Engineer: The surface this binder covers is a stretch of helices and loops, mixing hydrophobic and charged side chains, on 2-oxo-4-hydroxy-4-carboxy-5-ureidoimidazoline decarboxylase from Bacillales.

The target: MKVTSVNEKMNASNTEQFKEMFGEIFEHSPWIAQKAAEAKPFNSVEEAFETMKKIVEEANYEEQLALILEHPELGKRIKMSAASVREQNGARLDSLSPEEFDVFTATNKAYMEKFEFPFIIAVAGKNKQDILQAMKERLNNSRETEFETALQQIYQIARLRFNAIIENLASEESKF

The starting minibinder, with two helices and a short tail: MKKKKLSKKERVKELSKRYRKKYDEMFDEAMKAKKKYEENGTDKELYEYLMEEFLYFIIYNFN

A model of the two together, with the target as the first chain:
């Protein structure tokens, strides 16, 4: 029925095609997908994701920190995303009272002063109280623990993006 | 014209500077709008817009 599986399409791609498919699962960091393409063929789509995650896990400190600093490239992205996809569900971040704004910004300012990298959280399924609570709790971490926590959030975000890409590719095959 | 590629350490420093500058700019604008809103009841729409932009900036989410 299906002529090719998503895995077969992925493995048949060249490096530039692979990068086009997966280069944005890590924000502004297509080098990860480019490097992962060298490990083809993959036995499954899951192996492809795990290869990209492992590339980040094994990257040096500066590469990992740059990844963290790239994720809040939000000035441009927020304007475009906010105009088109804001308020998908759950989070009502655009409704903070002045008092709530004071608490969020004071907490985030303390975070930035302590860690000198941005607060990163996968927000799917979380409301603003969940996010604030997470920030307060994580503010108590050591820098080493928080650096790893930020990477884990990035992996979670990348997983969601990867899954969406796989679903789209499978859907494009679905005319039968 | 060719640009010299930054070292990994130089790239991190440049990204950190860019983030800090953007953070400070957005925070300052949001605080100015907040003060006007609190003091006079004016600029509510600007306050809400800048609050959204700032909050979204400090909280990366998957869309």
């Amino acid at each position: 029925m299906k002529v090719t599986s998503v895995n077969e399409k992925m493995n048949a791609s060249n490096t530039e095609q692979f990068k086009e498919m997966f280069g944005e699962i890590f924000e502004h960091s297509p080098w990860i997908a480019q490097k992962a393409a060298e490990a083809k063929p993959f036995n499954s789509v899951e192996e492809a994701f795990e290869t990209m995650k492992k590339i980040v896990e094994e990257a040096n400190y500066e590469e990992q920190l740059a990844l963290i600093l790239e994720h809040p490239e939000l000035g441009k992205r927020i304007k475009m995303s906010a105009a088109s996809v804001r308020e998908q569900n759950g989070a009502r971040l655009d409704s903070l009272s002045p008092e709530e704004f004071d608490v969020f910004t004071a907490t985030n300012k303390a975070y930035m002063e302590k860690f000198e990298f941005p607060f990163i959280i996968a927000v799917a399924g979380k409301n603003k109280q969940d996010i604030l609570q997470a920030m307060k709790e994580r503010l108590n971490n050591s820098r080493e623990t928080e650096f790893e926590t930020a990477l884990q959030q990035i992996y979670q975000i990348a997983r969601l993006r990867f899954n969406a890409i796989i679903e789209n590719l499978a859907s494009e095959e679905s005319k039968f | 014209m060719k640009k010299k590629k930054l070292s990994k350490k130089e790239r991190v420093k440049e990204l950190s500077k860019r983030y800090r500058k953007k953070y400070d700019e957005m925070f300052d604008e949001a605080m100015k709008a907040k003060k006007k809103y609190e003091e006079n009841g004016t600029d509510k729409e600007l306050y809400e817009y800048l609050m959204e932009e700032f909050l979204y900036f400090i909280i990366y989410n998957f869309n």

Analyst: Every structure and change in binding here is computed, not measured.

Engineer: The first candidate carries Y47F and E48R in the binder's second helix. Tyr47 rests on the target's Pro98, and Glu48 has no lasting partner. Tell me what they do to predicted affinity.

Analyst: They raise it, making this the current lead. Phe47 reaches the target's Phe101 as well as Pro98, while Arg48 grazes Ser95. Dropping the hydroxyl may suit that hydrophobic patch, though neither substitution is tested alone.

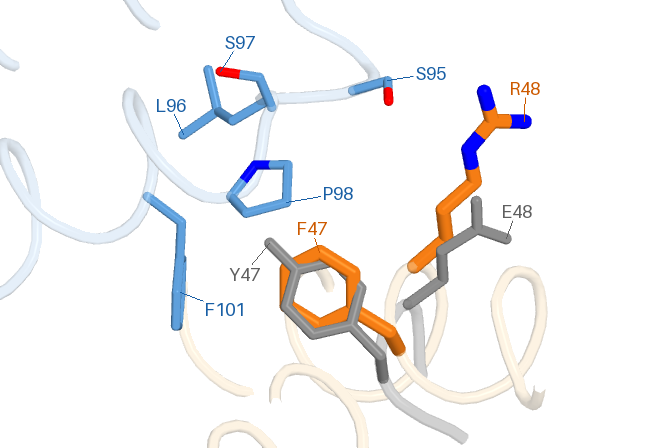
Y47F and E48R beside the target's Ser95, Pro98 and Phe101, with old side chains gray, new ones orange and target residues blue. Each close-up shows one of several predicted models, with close polar atoms joined by dashes; the discussion ignores those that don't recur across predictions.

Engineer: Do E52T, L55Y and F57W weaken or strengthen predicted binding? Glu52 lies against the target's Asp94, Leu55 against Leu96 and Phe104, and Phe57 brushes His71.

Analyst: They weaken it, by prediction. Thr52 loses touch, Tyr55 adds the target's Lys128, and Trp57 meets Leu74. The binder's Met51 lets go of Leu96, so the larger rings may disturb neighboring packing.

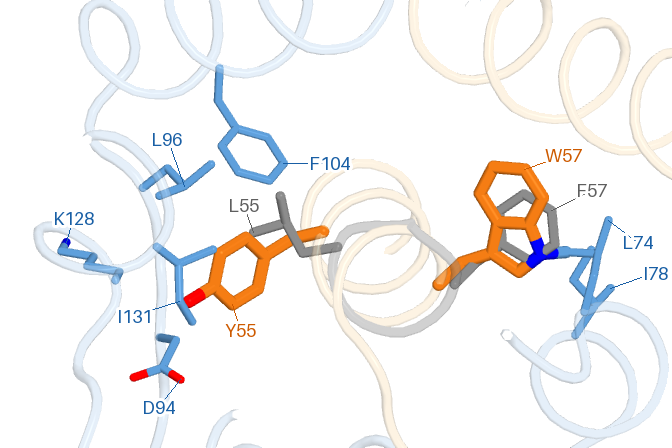
L55Y and F57W near the target's Leu74, Leu96, Phe104 and Lys128.

Engineer: Are K34Q, F57N and Y60Q expected to strengthen binding? Lys34, in the first helix, lies across the target's Pro98 and Phe101 and forms a salt bridge with Asp102. Phe57 brushes His71, and the tail's Tyr60 covers His71 and Pro72.

Analyst: No, they're predicted to weaken it greatly. Gln34 hydrogen-bonds to the target's Asp102 and Pro98 backbone, Asn57 to the Gly75 backbone, and Gln60 meets Ile157. Those hydrogen bonds may not repay the lost salt bridge and aromatic surface.

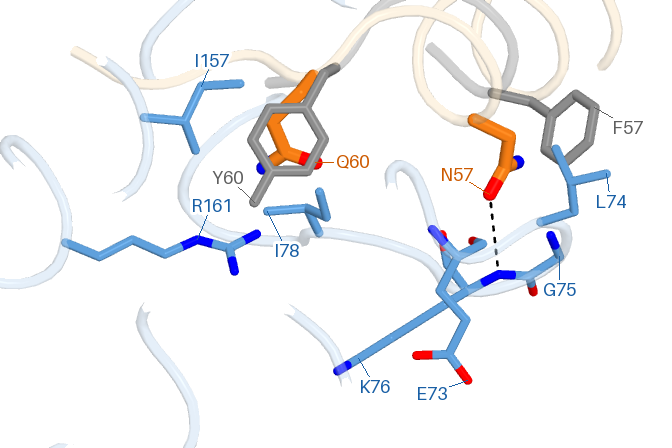
Y60Q and F57N near the target's Leu74, Gly75 and Ile157.

Engineer: Compare an M51A and Y60G variant with the current lead: which is predicted to bind more tightly? Met51 sits on the target's Leu96 and Phe101, and Tyr60 on His71 and Pro72.

Analyst: The variant is predicted to, and becomes the current lead. Ala51 keeps both partners, while Gly60 only skims the target. The binder shifts, bringing its Phe27 onto the target's Phe101 and its Phe57 onto Pro72. Less bulk at one or both sites may let it settle better.

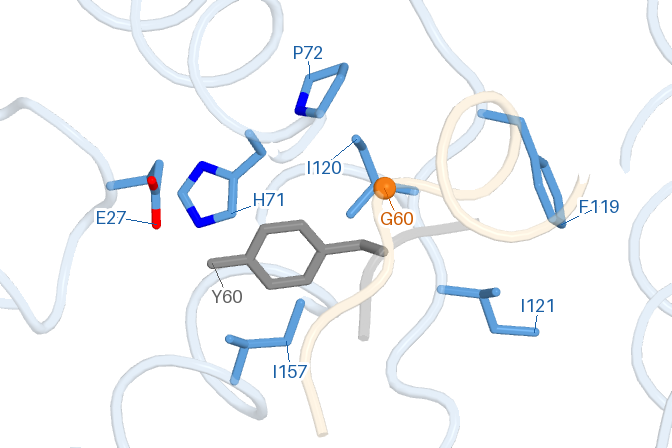
Y60G near the target's His71, Pro72 and Phe119.

Engineer: Claim: E52D with N61K is predicted to make a better binder. Glu52 now has no regular partner, and Asn61 grazes the target's Val123. Agree or disagree?

Analyst: Disagree; it's predicted to be about equal, so the current lead stays. Asp52 skims the target's Ser95 and Leu96, and Lys61 skims Glu73 and Val123. Such glancing contacts probably add little.

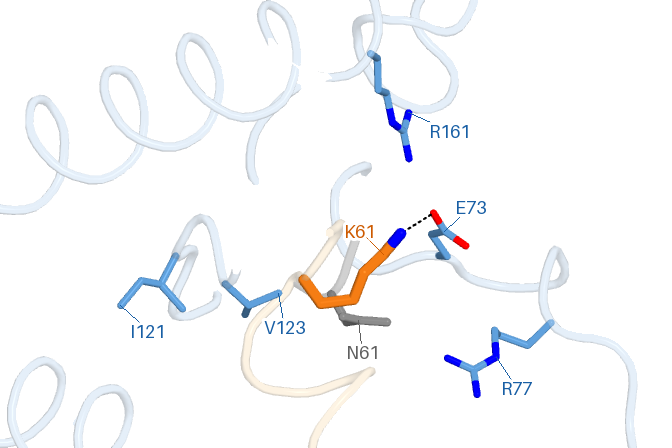
N61K near the target's Glu73 and Val123.

Engineer: Tell me what K9N, F47M and I58F do to computed affinity. Lys9 leans on the target's Glu62, Phe47 on Ser97, Pro98 and Phe101, and Ile58 on Asn108.

Analyst: They lower it in the model. Asn9 scarcely reaches the target's Glu62, Met47 loses Ser97, and the backbone of Phe58 hydrogen-bonds to Asn108. The binder moves, taking its Phe27 and Phe54 off the target's Phe101, which could explain the loss.

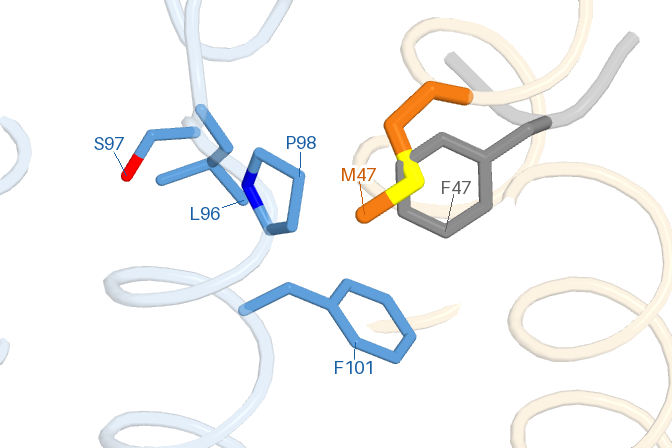
F47M beside the target's Ser97, Pro98 and Phe101.

Engineer: Do M31I and L55T weaken or strengthen modelled binding? Met31 touches the target's Phe101, and Leu55 touches Leu96 and Phe104.

Analyst: Neither; predicted binding holds steady, and they aren't kept. Ile31 draws back from the target's Phe101, while Thr55 retains both partners and adds Leu93. Threonine's methyl group may preserve enough hydrophobic contact.

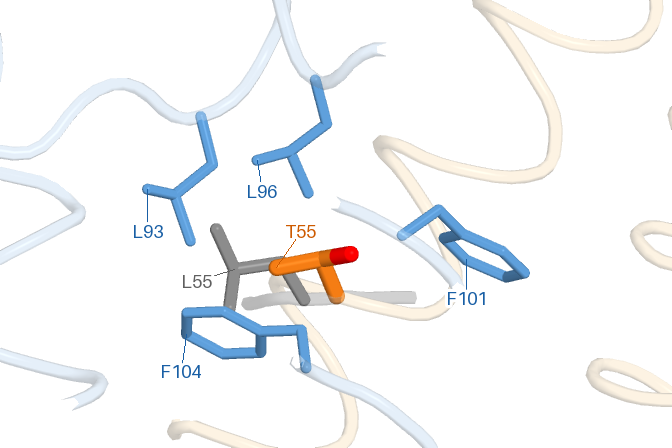
L55T among the target's Leu93, Leu96 and Phe104.

Engineer: Are Y23E, A51V and E52Q expected to strengthen binding? Tyr23 hydrogen-bonds to the target's Asn108, Ala51 sits on Leu96 and Phe101, and Glu52 is unengaged.

Analyst: No, they're predicted to weaken it. Glu23 and Val51 keep those partners, and Gln52 brushes the target's Asp94, so the contacts don't explain the drop.

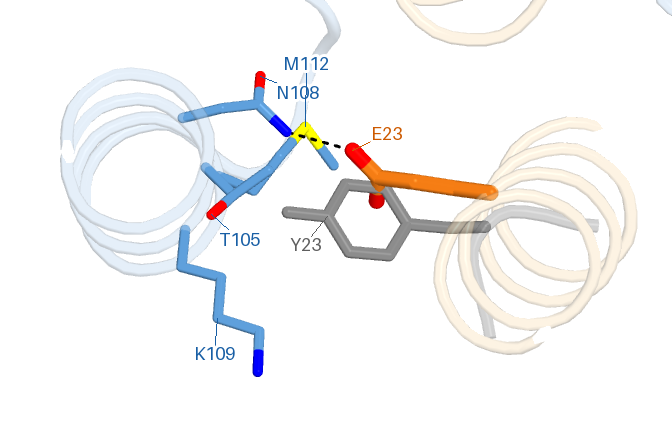
Y23E near the target's Asn108 and Lys109.

Engineer: Which is predicted to bind more tightly, the current lead or a variant with E38M and E52W? Glu38 touches the target's Pro98, close to the like-charged Asp102, and Glu52 is still free.

Analyst: Neither; they look equivalent in the prediction, so the current lead stands. Met38 keeps the target's Pro98, and Trp52 meets Leu93 and Asp94. Removing a possible repulsion and adding a ring bring no evident net gain.

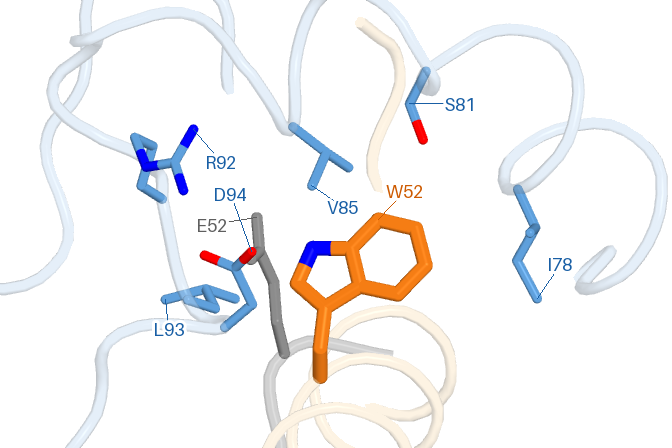
E52W near the target's Leu93 and Asp94.

Engineer: Claim: L15W with K34I is predicted to improve binding. Leu15, in the first helix, nestles against the target's Ala66, Leu69 and Glu70, while Lys34 spans Pro98 and Phe101 and pairs with Asp102. Agree or disagree?

Analyst: Disagree; predicted binding is far worse. The binder has no reliable modelled placement, so new contacts can't be read. Tryptophan may be too bulky there, and isoleucine cannot form the salt bridge; either could matter.

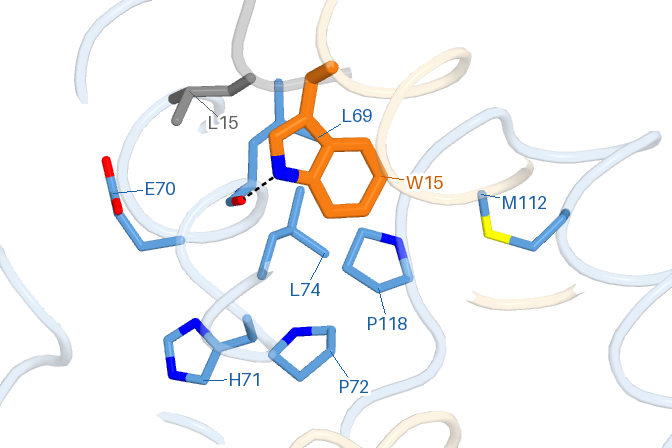
L15W near the target's Leu69 and Glu70.

Engineer: Tell me what K34F and R48N do to modelled affinity. Lys34 has those same partners, and Arg48 rests on the target's Ser95.

Analyst: They lower predicted affinity sharply. Phe34 still touches the target's Pro98, Phe101 and Asp102, but has no charge, and Asn48 merely brushes Asn89 and Leu93. Each candidate so far without Lys34 fares far worse, which points to its salt bridge, though other substitutions always accompany the loss.

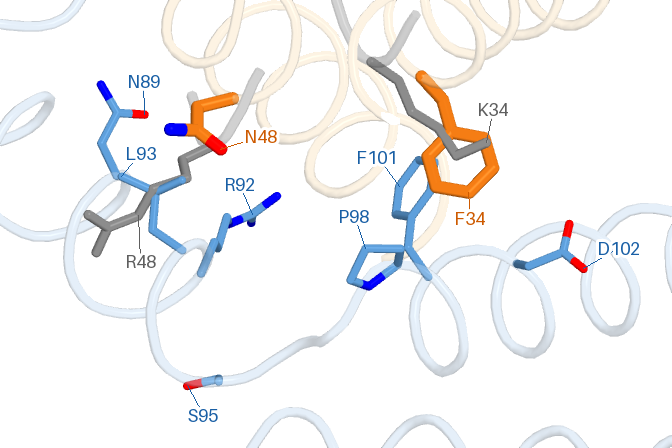
K34F and R48N near the target's Ser95, Pro98, Phe101 and Asp102.

Engineer: Do E52W, Y56E and N63Q weaken or strengthen computed binding? Glu52 has no firm partner, Tyr56 grazes the target's Arg77, and Asn63 grazes Val123.

Analyst: They're predicted to strengthen it, and this becomes the current lead. Trp52 now lies against the target's Met80, Asp94, Ser95 and Leu96. Glu56 skims Met80, and Gln63 skims Val123, Ala124 and Leu160. The ring's broad contact may help, but E52W gave no gain alongside E38M, so its company seems to matter.

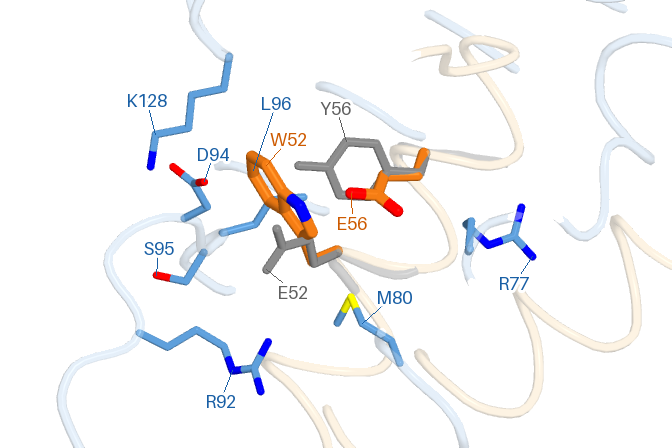
E52W and Y56E near the target's Met80, Asp94, Ser95 and Leu96.

Engineer: Are F27L and E53R expected to strengthen binding? Phe27 covers the target's Phe101, Thr105 and Lys109, while Glu53 makes no consistent contact.

Analyst: No, they're predicted to be neutral, and aren't carried forward. Leu27 gives up the target's Lys109 but keeps Phe101 and Thr105, and Arg53 just reaches Leu74. A smaller hydrophobic side chain seems adequate at 27.

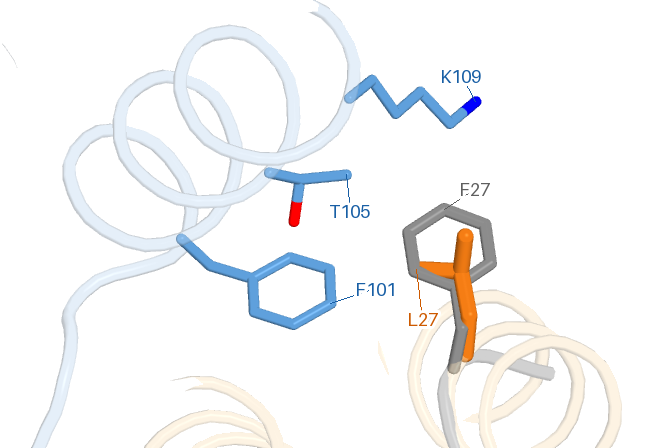
F27L beside the target's Phe101, Thr105 and Lys109.

Engineer: Compare a variant carrying E45D, L55A and F57N with the current lead: which is expected to bind more tightly? Glu45 is unengaged, Leu55 touches the target's Leu96 and Phe104, and Phe57 touches Pro72.

Analyst: The current lead, by a wide predicted margin. Asp45 grazes the target's Val85 and Arg86, Ala55 loses Leu96, and Asn57 lies against Glu73 instead of Pro72. Lost hydrophobic packing is a plausible cause, and the earlier F57N candidate also fell steeply.

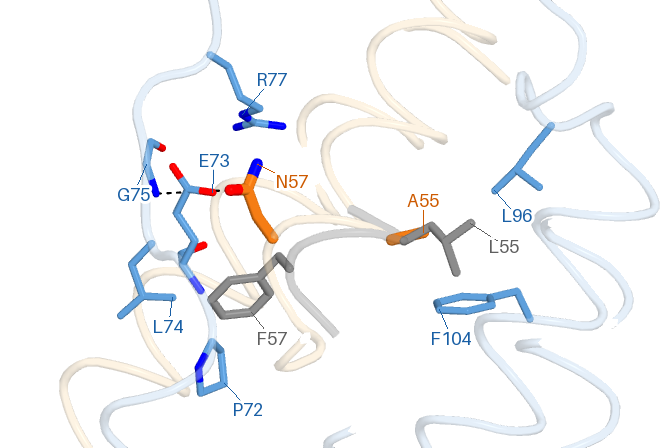
F57N and L55A near the target's Pro72, Glu73, Leu96 and Phe104.

Engineer: Claim: K22R with F62W is predicted to make a better binder. Lys22 has no stable partner, and the tail's Phe62 rests on the target's Ile157. Agree or disagree?

Analyst: Disagree; the prediction is about level, so the current lead remains. Arg22 brushes the target's Leu74 and Trp62 keeps Ile157, suggesting either ring serves. The binder's Ala51 and Trp52 slip off Leu96 without an apparent net cost.

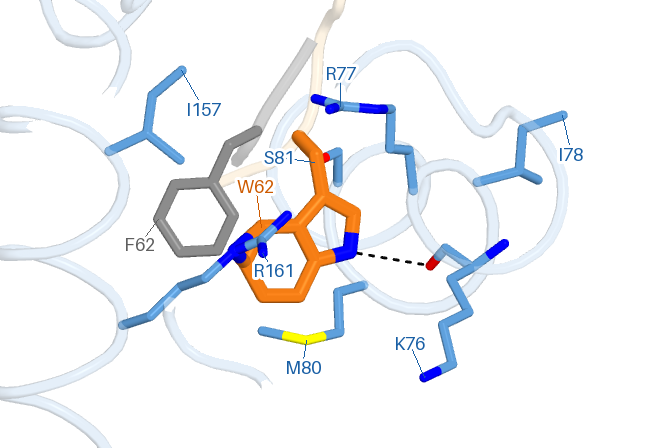
F62W near the target's Ile157 and Arg161.

Engineer: Tell me what K9A, V12Q and F62L do to predicted affinity. Lys9 touches the target's Glu62, Val12 fits against Glu62, Leu65 and Ala66, and Phe62 rests on Ile157.

Analyst: They lower the computed affinity. Ala9 loses contact, and Leu62 trades the target's Ile157 for Glu73. Gln12 hydrogen-bonds to the Glu62 backbone and reaches Leu69, but both it and the binder's Leu15 lose Ala66. Looser packing at either end of the binder may be responsible.

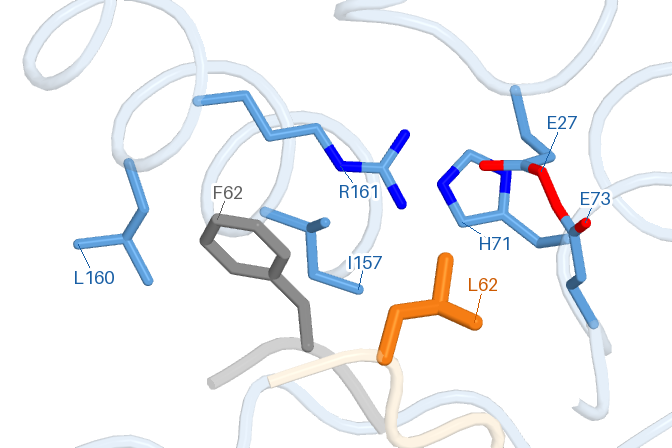
F62L near the target's Glu73 and Ile157.

Engineer: Which design comes out best overall?

Analyst: The one combining Y47F, E48R, M51A, E52W, Y56E, Y60G and N63Q. It is predicted to bind far better than the start, with a confidently modelled interface.

Its sequence: MKKKKLSKKERVKELSKRYRKKYDEMFDEAMKAKKKYEENGTDKELFRYLAWEFLEFIIGNFQ

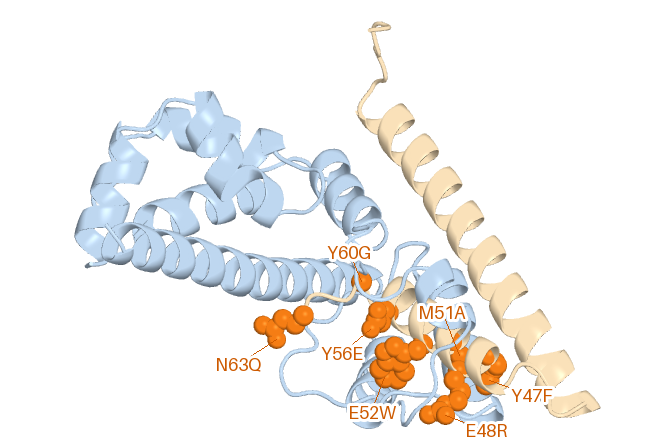
The whole final complex, with the target pale blue, the binder pale orange and side chains that differ from the start as orange spheres.

Engineer: So what does this target want from a binder?

Analyst: The predictions favor hydrophobic cover over the target's Leu96, Pro98, Phe101 and Phe104. On the binder, that means phenylalanine at 47 and 54, phenylalanine or leucine at 27, little bulk at 51, and leucine or threonine at 55. They also favor Lys34 paired with the target's Asp102.

The binder's Val12 and Leu15 cover the target's Ala66 and its neighbors, while Lys8, Arg11 and Arg18 pair with the target's Glu63 and Glu70. Toward the tail, the favored binder has Phe57 on the target's Pro72, Ile59 against Ile121, glycine at 60 and an aromatic at 62 on Ile157. Trp52 is favored in company with Glu56 and Gln63.

The predictions argue against removing Lys34, putting asparagine at 57, enlarging Leu15, placing alanine or tyrosine at 55, or trading hydrophobic packing for hydrogen bonds. Since the substitutions come in groups, each single-position preference remains an inference.